Side-chain edits in a nanobody against a TfoX N-terminal domain

The target was a bacterial TfoX N-terminal domain-containing protein, possibly a single domain of it, and the binder was a nanobody (VHH) of 113 residues.

Target sequence: MKTPASSNRPRPDPEFPAWVCEQLAELPALKSRPMFGAHGLYSGETFFGIVWQGTLYFRTSPATVADYDAADAGWFQPNPQQALKTYREVPTKVLDHRATLVAWARRALVS

Starting nanobody: DVQLQASGGGSVQAGGSLRLSCVASQNISRFPELGWYRQVPGSQRERVALIIIELTKYAGSVEGRFTISRDNAKNSIYLQMNNLKPEDSAVYYCRAERSRPYWGQGTQVTVSS

A model of the two together, with the target as the first chain:
């Protein structure tokens, strides 16, 4: 995926969690909560995503996991012994297109 | 609203074992934080063992002796406590959190030397 140099991609620094929330603001009652060095993402009471060390992960399901596999997306793996296969890295090309990112987030909410 | 019912406490000699149980009134599969906390009178509740998303974390004083687990089919969280020490005596509270925390009412563990 080639990203235009003038794109609105976030800086990887402490502003990334806020940038993610801005991109997803149309989700109902979107909020982020700090949790042990990460941020948990919620729409209302539904937990659907994690921001950890500058990377966004969405909860997956049997209905969505193939799209993550096709993008060769990584797993949320906070230490070498534990990979959380339910949460997968959101591909850069999805992050680069707000409408696509929102669509993937909506699928994470229903799984 | 989620209700949590903790049980399994009791009195045991040092070196013994107990298994705590916490049954939730609702499905806990989407709760990103589940755990057991304990409190000695006059102190704040302290974390004992947590499941964070699917990762387990333990207080250093209990690591290797305590094991947290969950059974989503039974909406339950467990704490297996082995090699108990008098310092483990406390009221143990389960906690489940999604958009807000929910607490059990506690179960007393008393370890005599």
């Amino acid at each position: 995926m080639k990203t235009p140099a003038s794109s609105n991609r976030p800086r990887p620094d402490p502003e990334f969690p806020a940038w993610v929330c801005e991109q997803l603001a149309e989700l109902p009652a979107l909020k982020s909560r700090p949790m042990f060095g990460a941020h948990g993402l919620y729409s209302g009471e539904t937990f659907f995503g994690i921001v950890w060390q500058g990377t966004l992960y969405f909860r997956t399901s049997p209905a969505t996991v193939a799209d993550y596999d096709a993008a060769d997306a990584g797993w949320f793996q906070p230490n070498p012994q534990q990979a959380l296969k339910t949460y997968r890295e959101v591909p850069t090309k999805v992050l680069d297109h707000r409408a696509t990112l929102v669509a993937w987030a909506r699928r994470a909410l229903v799984s | 609203d989620v209700q949590l019912q903790a049980s399994g406490g009791g009195s045991v000699q040092a070196g013994g074992s107990l298994r705590l149980s916490c049954v939730a009134s609702q499905n806990i599969s989407r709760f990103p934080e589940l755990g057991w906390y304990r409190q000695v009178p006059g102190s704040q509740r302290e974390r004992v063992a947590l499941i964070i998303i699917e990762l387990t974390k333990y207080a250093g004083s209990v690591e290797g002796r305590f094991t947290i687990s969950r059974d989503n089919a039974k909406n339950s969280i467990y704490l297996q406590m082995n090699n108990l020490k008098p310092e483990d005596s406390a009221v143990y509270y389960c906690r489940a959190e999604r958009s807000r925390p929910y607490w059990g009412q506690g179960t007393q563990v008393t370890v005599s030397s």

The site spanned strands and loops of the target. It included a nonpolar patch (M35, F36, F47, I50, L84 and Y87), a loop bearing P78 and Q82, and a more polar region around R33, Y42 and E45. Numbering runs sequentially along each chain and follows no antibody scheme. Nothing was measured in the laboratory; all structures and changes in binding were computed. Each mutant was made from, and compared with, the current lead, which at first was the starting nanobody.

1. The first mutant combined I52F in CDR2 with R98G in CDR3. I52 had touched only target F36, while R98 had formed a salt bridge with target E45 and a backbone hydrogen bond to Y42. The edits were predicted to make a better binder, and both were carried forward. In a shifted pose, F52 reached target M35, F36, F47, I50 and L84, and the binder's L55 and K57 also met F36. G98 kept the backbone bond but lost the salt bridge. The larger ring plausibly filled the nonpolar patch better, although this pair alone could not apportion the credit.

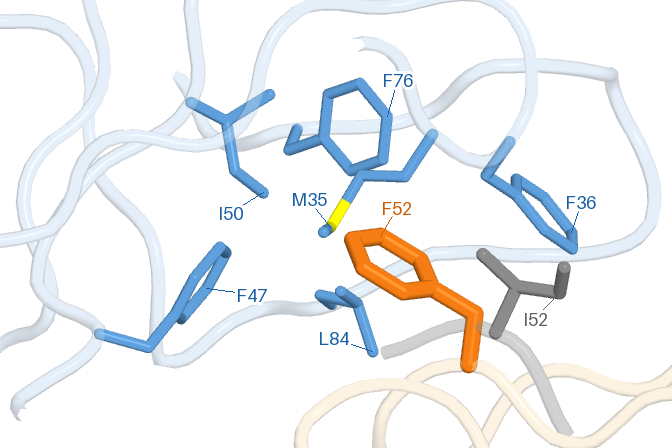
I52F is shown with target M35, F36, F47, I50, F76 and L84, with the old side chain gray, the new one orange and target residues blue. In every panel, a dashed line is a polar contact in that particular model; the text goes by what most predictions agree on, which may be fewer bonds.

2. E33D in CDR1 was paired with R100L in CDR3. E33 had rested against target M35, and R100 had grazed target R33. Introduced into the current lead, the pair produced no net change in predicted binding and was not kept. The shorter D33 only brushed M35, and L100 found no lasting partner, suggesting that neither original side-chain contact contributed much.

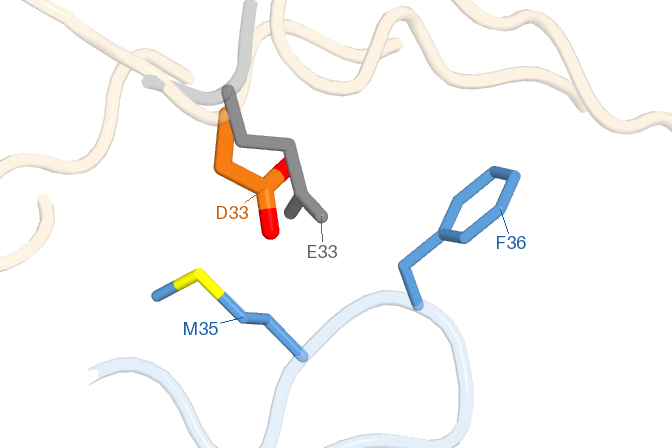
E33D is shown with target M35 and F36.

3. L55T changed a CDR2 leucine that lay among target F36, F76, P78, Q82, A83 and L84. This mutant was predicted to bind far less readily and was dropped. It could not be placed reliably on the target. Threonine is shorter, more polar and branched close to the backbone, so it probably could not fill the space that leucine had occupied.

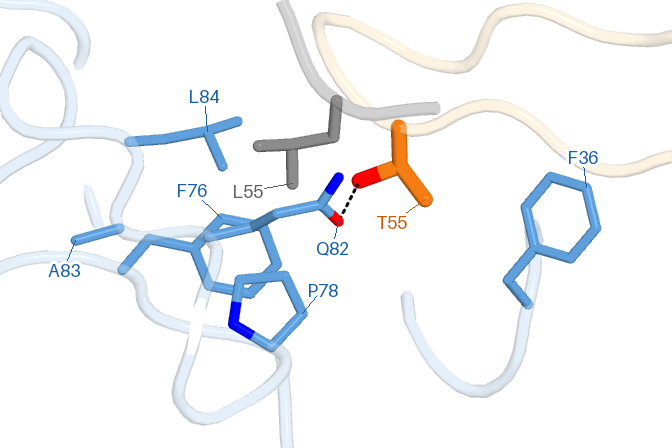
L55T is shown with target F36, F76, P78, Q82, A83 and L84.

4. K57Q replaced a CDR2 lysine that leaned on target F36. Predicted binding stayed level, and the current lead stood. Q57 made the same contact, which suggested that the ring needed only a neighboring stretch of side chain and gained little from the charge.

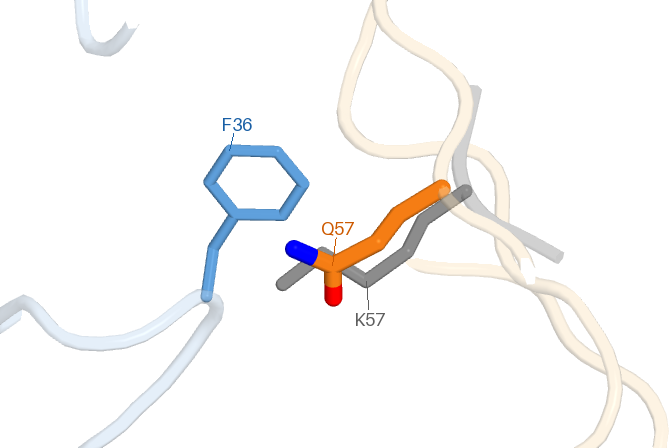
K57Q is shown with target F36.

5. R30G removed a CDR1 side chain that formed a salt bridge with target E45. Against the current lead, it was predicted to leave binding essentially unchanged, and it was not adopted. G30 made no persistent contact. Exposed salt bridges often contribute little because water competes for both charges, and this may have been such a case.

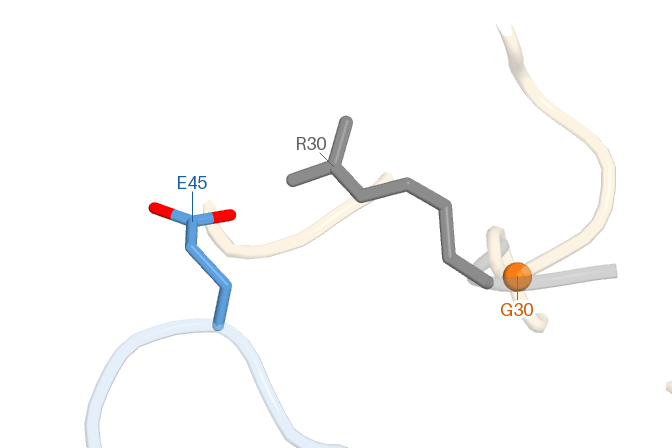
R30G is shown with target E45.

6. P32F in CDR1 came with S99F in CDR3. P32 had sat against target M35, Y42 and F47; S99 had touched Y42 and hydrogen-bonded to E45. The pair produced a large loss in predicted binding and was rejected. No dependable complex emerged. Either ring might have crowded the surface around Y42, but their effects could not be separated.

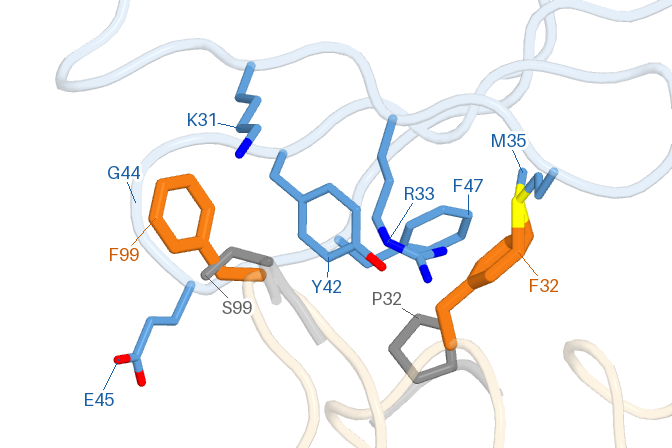
S99F and P32F are shown with target K31, R33, M35, Y42, G44, E45 and F47.

7. F52V shrank the side chain lying against target M35, F36, F47, I50 and L84. The mutant was predicted to bind less readily, so F52 stayed. V52 reached only F36, and the pose shifted: the binder's L55 and K57 left F36, its T56 lost a backbone hydrogen bond to target Q82, and its R30 returned to target F47 and R59. This single edit undid much of the rearrangement in mutant 1, implying that the phenylalanine supported that pose.

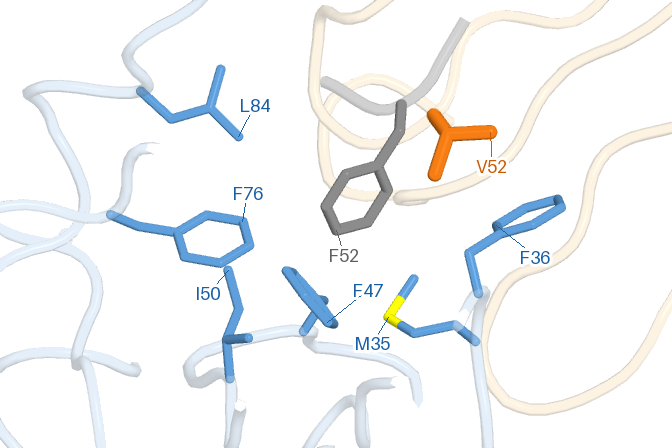
F52V is shown with target M35, F36, F47, I50, F76 and L84.

8. P32Q was combined with L55P. P32 had contacted target M35, Y42 and F47, and L55 had bridged target F36 and the loop from F76 to L84. Predicted binding dropped sharply, and the mutant was discarded. Its position on the target was uncertain. Given mutant 3, losing the leucine might have sufficed, so little could be inferred about Q32.

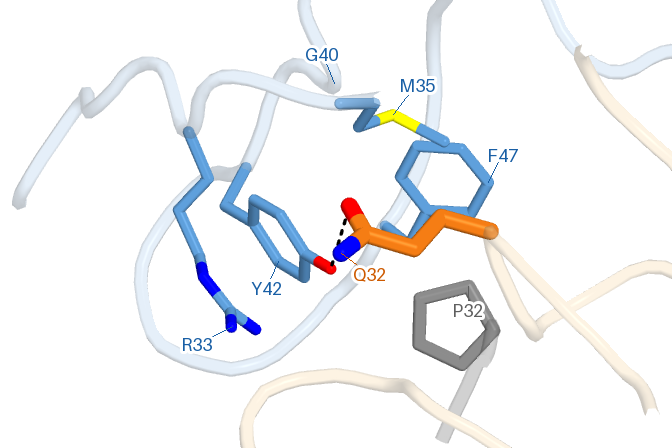
P32Q is shown with target R33, M35, G40, Y42 and F47.

9. P101S replaced a CDR3 proline that only skimmed target R33. Against the current lead, it was predicted to give a better binder, and it was carried forward. S101 hydrogen-bonded to target R33, as did the backbone of the binder's G98. Serine supplied a hydroxyl and removed the proline's constraint, which may have let the loop settle against the arginine.

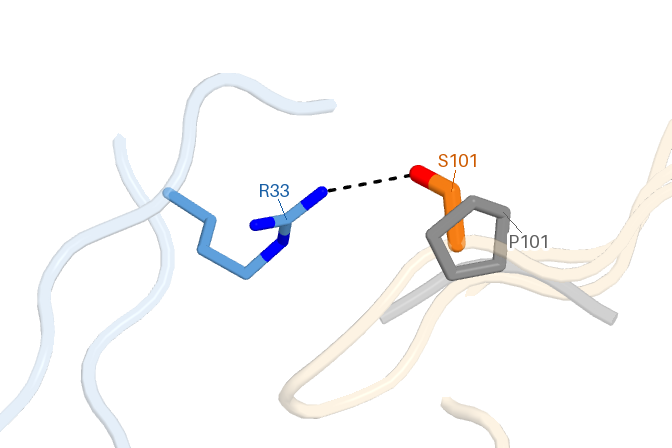
P101S is shown with target R33.

10. P32L was paired with F52E. P32 had touched target M35, Y42 and F47, while F52 had covered the nonpolar patch and reached target F76. Together the edits produced a large predicted loss in binding and were not kept. The pose moved, L32 missed Y42, and E52 retained only a glancing contact with F36. A carboxylate is costly to bury among nonpolar groups, making F52E a likely contributor.

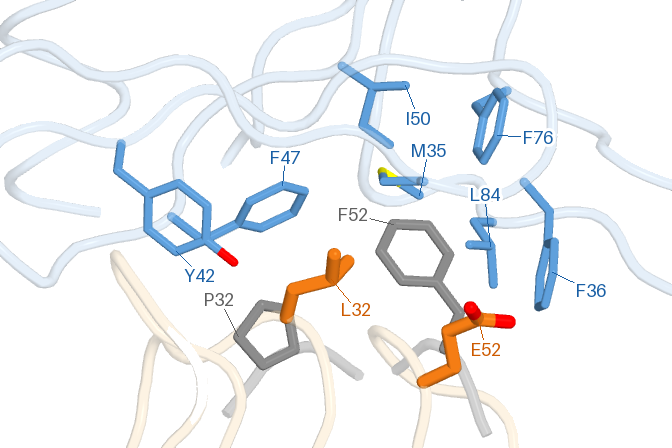
F52E and P32L are shown with target M35, F36, Y42, F47, I50, F76 and L84.

11. E54L in CDR2 accompanied E97F in CDR3. E54 had lain against target L84, and E97 had formed a salt bridge with target R33. The mutant was predicted to bind much less readily and was set aside. No convincing binding arrangement was found. Phenylalanine could not preserve the salt bridge, but a penalty from L54 was also possible.

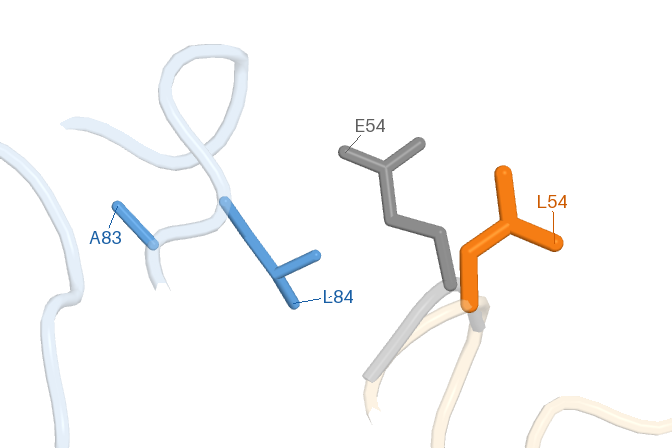
E54L, laid onto the current lead's pose, is shown with target A83 and L84.

12. F52V was next combined with S99F. F52 had occupied the nonpolar patch, and S99 had touched target Y42 and hydrogen-bonded to E45 and, through its backbone, K31. Predicted binding fell steeply, and the current lead remained. The complex could not be modelled with confidence. F52V alone had cost less in an earlier lead, hinting that a bulky ring with no hydrogen-bonding group at 99 added to the harm.

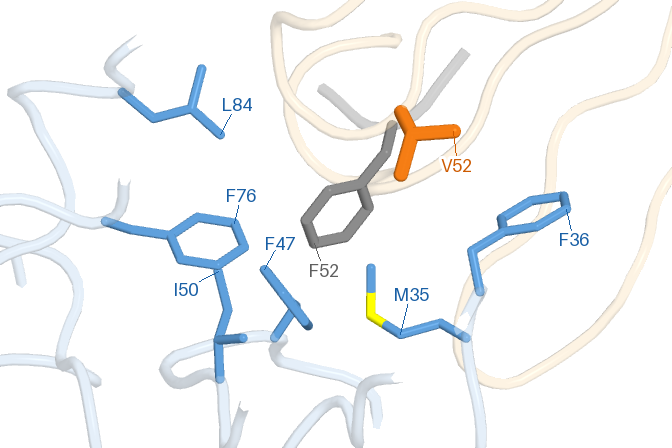
F52V is shown with target M35, F36, F47, I50, F76 and L84.

13. G98H and S101R both altered CDR3. The G98 backbone had hydrogen-bonded to target R33 and Y42, and S101 to R33. The pair was predicted to make a poorer binder and was rejected. H98 kept the bond to Y42 and touched E45, but both bonds to R33 disappeared, and R101 brought a positive charge near that arginine. Lost bonds and repulsion could each have contributed.

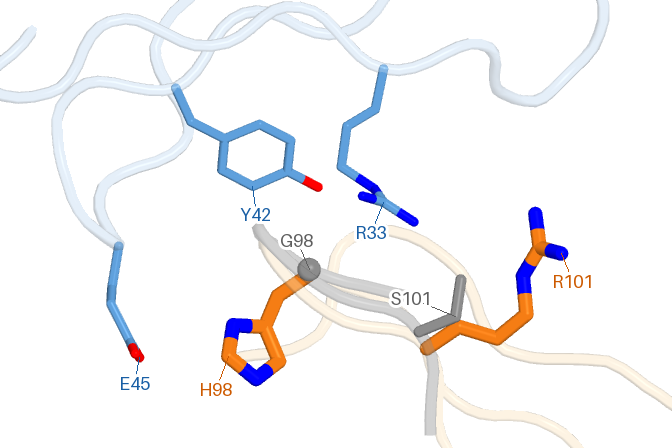
G98H and S101R are shown with target R33, Y42 and E45.

14. P32F and E33I changed adjacent CDR1 residues. P32 had met target M35, Y42 and F47, while E33 had touched M35 and hydrogen-bonded to the F36 backbone. Introduced into the current lead, they produced a large loss in predicted binding and were dropped. The binder had no well-defined placement. Isoleucine could not supply the side-chain hydrogen bond, and phenylalanine may have disturbed the loop shape set by proline.

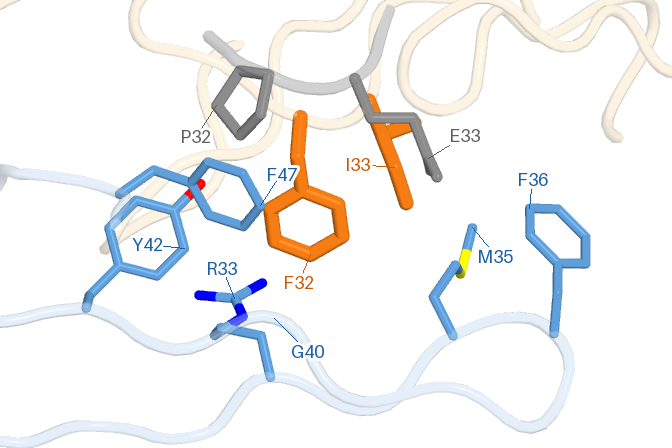
P32F and E33I are shown with target R33, M35, F36, G40, Y42 and F47.

15. E33N was paired with E54F. E33 had contacted target M35 and the F36 backbone, and E54 had touched target L84. The mutant was predicted to bind far less readily and was not retained. It yielded no trustworthy pose. Since the similarly short D33 had been tolerated in mutant 2, suspicion fell more on F54, without proof.

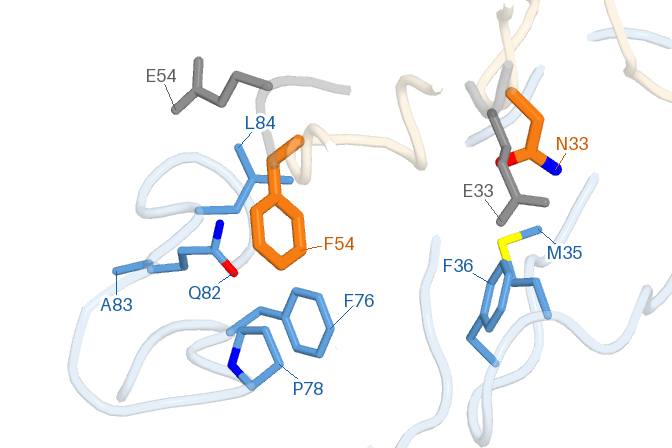
E54F and E33N are shown with target M35, F36, F76, P78, Q82, A83 and L84.

16. E33Q came with S99R. E33 had engaged target M35 and the F36 backbone, and S99 had engaged target K31, Y42 and E45. Predicted binding rose, and this mutant became the current lead. Q33 preserved the glutamate's contacts. R99 lay along target A29, K31, Y42 and E45 and hydrogen-bonded to the backbones of A29 and G44. Its reach may have outweighed the nearby positive charge of K31 and the loss of the binder's S101 bond to target R33, although removing the charge at binder position 33 could also have helped.

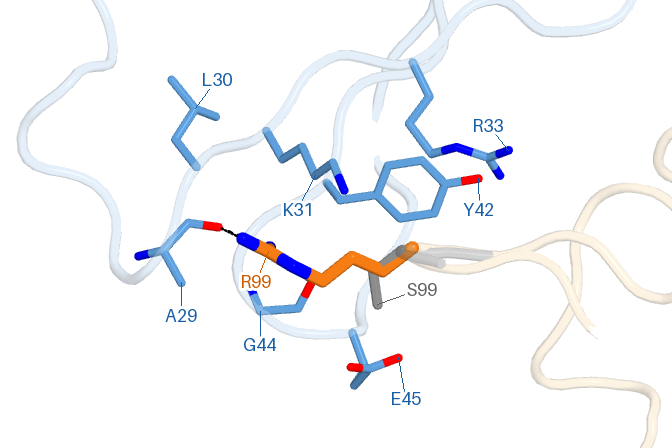
S99R is shown with target A29, L30, K31, R33, Y42, G44 and E45.

17. L50I in CDR2 was combined with R100S. L50 had rested on target F36, and R100 had just reached target R33. The pair was predicted to leave binding about the same and was not adopted. Both new residues made similar contacts. Isoleucine apparently offered an equivalent nonpolar surface, and position 100 again seemed peripheral.

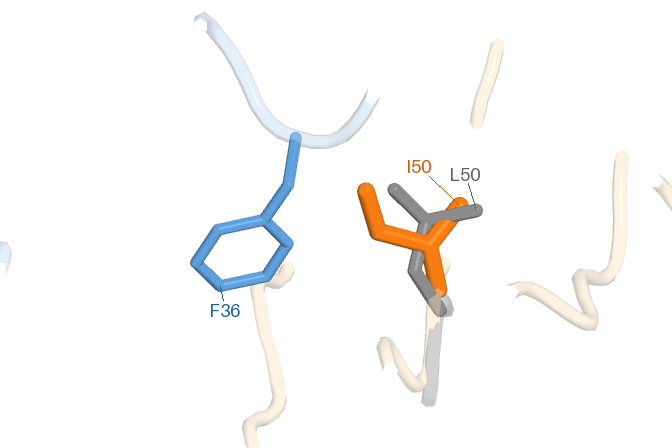
L50I is shown with target F36.

18. F52Y and L55F enlarged two CDR2 side chains. F52 had covered the nonpolar patch, and L55 had lain between target F36 and the loop from F76 to L84. The edits produced a large predicted loss in binding and were discarded. Y52 touched only M35 and F36, F55 touched only Q82 and L84, and the binder's T56 lost its bond to Q82. The added hydroxyl, the added ring or both probably spoiled a close fit.

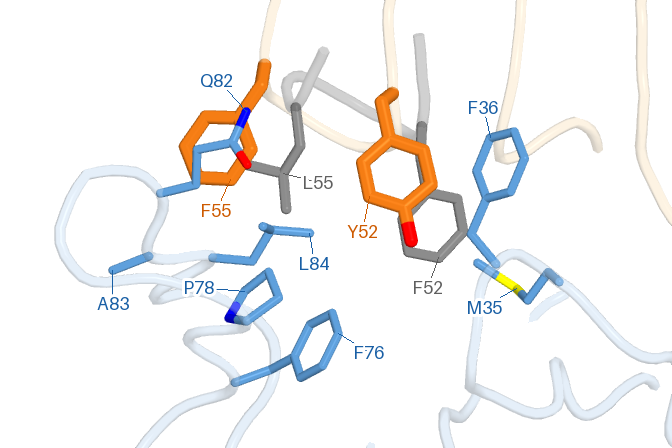
L55F and F52Y are shown with target M35, F36, F76, P78, Q82, A83 and L84.

19. G98Y was paired with R99A. The G98 backbone had bonded to target R33 and Y42, while R99 had stretched across target A29, K31, Y42, G44 and E45. This mutant was predicted to bind much less readily and was rejected. Y98 touched E45 and kept the Y42 bond but lost the one to R33, and A99 touched only E45. The missing hydrogen bonds offered a likely explanation, though neither edit was tested alone.

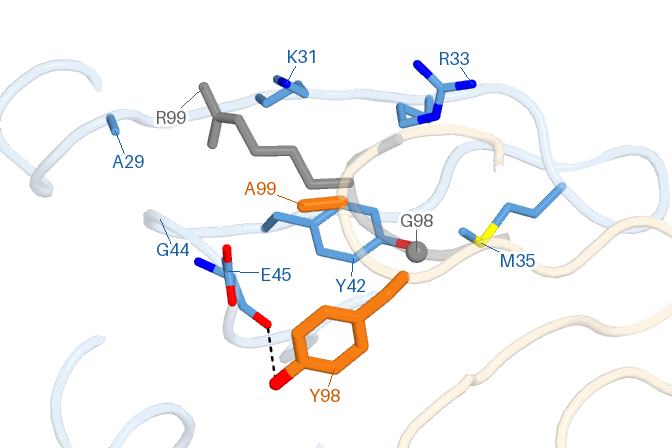
R99A and G98Y are shown with target A29, K31, R33, M35, Y42, G44 and E45.

The best design overall was mutant 16, which carried E33Q, I52F, R98G, S99R and P101S. It was predicted to bind far better than the starting nanobody, and its interface was modelled with confidence.

Final sequence: DVQLQASGGGSVQAGGSLRLSCVASQNISRFPQLGWYRQVPGSQRERVALIFIELTKYAGSVEGRFTISRDNAKNSIYLQMNNLKPEDSAVYYCRAEGRRSYWGQGTQVTVSS

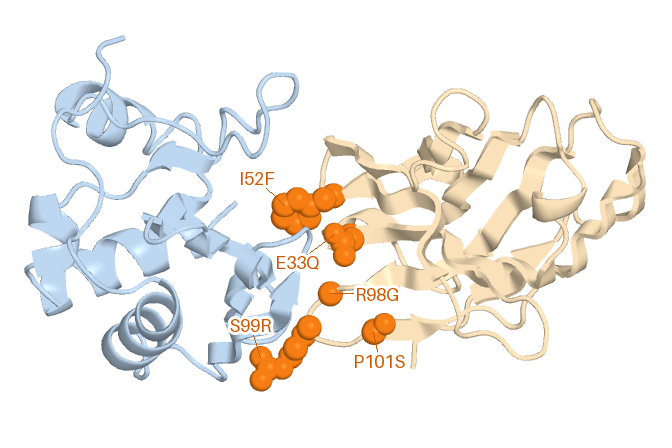
The whole final complex is shown with the target pale blue, the binder pale orange and the side chains that differ from the start as orange spheres.

The predictions favored a closely fitted, nonpolar CDR2. The clearest evidence was for phenylalanine at binder position 52, over target M35, F36 and F47, and leucine at 55, between F36 and the loop bearing P78. Smaller residues at either position were predicted to weaken binding, and mutants with charged or larger ones also fared poorly. The binder's I53 shared this surface but was never varied.

In CDR3, the predictions favored hydrogen bonding to the polar region: glycine at 98 with its backbone toward target R33 and Y42, arginine at 99 reaching the backbones of A29 and G44, and serine rather than proline at 101. In CDR1, they favored proline at 32 and a polar residue such as glutamine at 33. On evidence from paired edits only, the changes to avoid were replacing P32, putting hydrophobic residues in place of E54 or E97, adding rings at 98 or 99, and placing arginine at 101 beside target R33. Binder positions 30, 50, 57 and 100 accepted the substitutions tried with little predicted effect.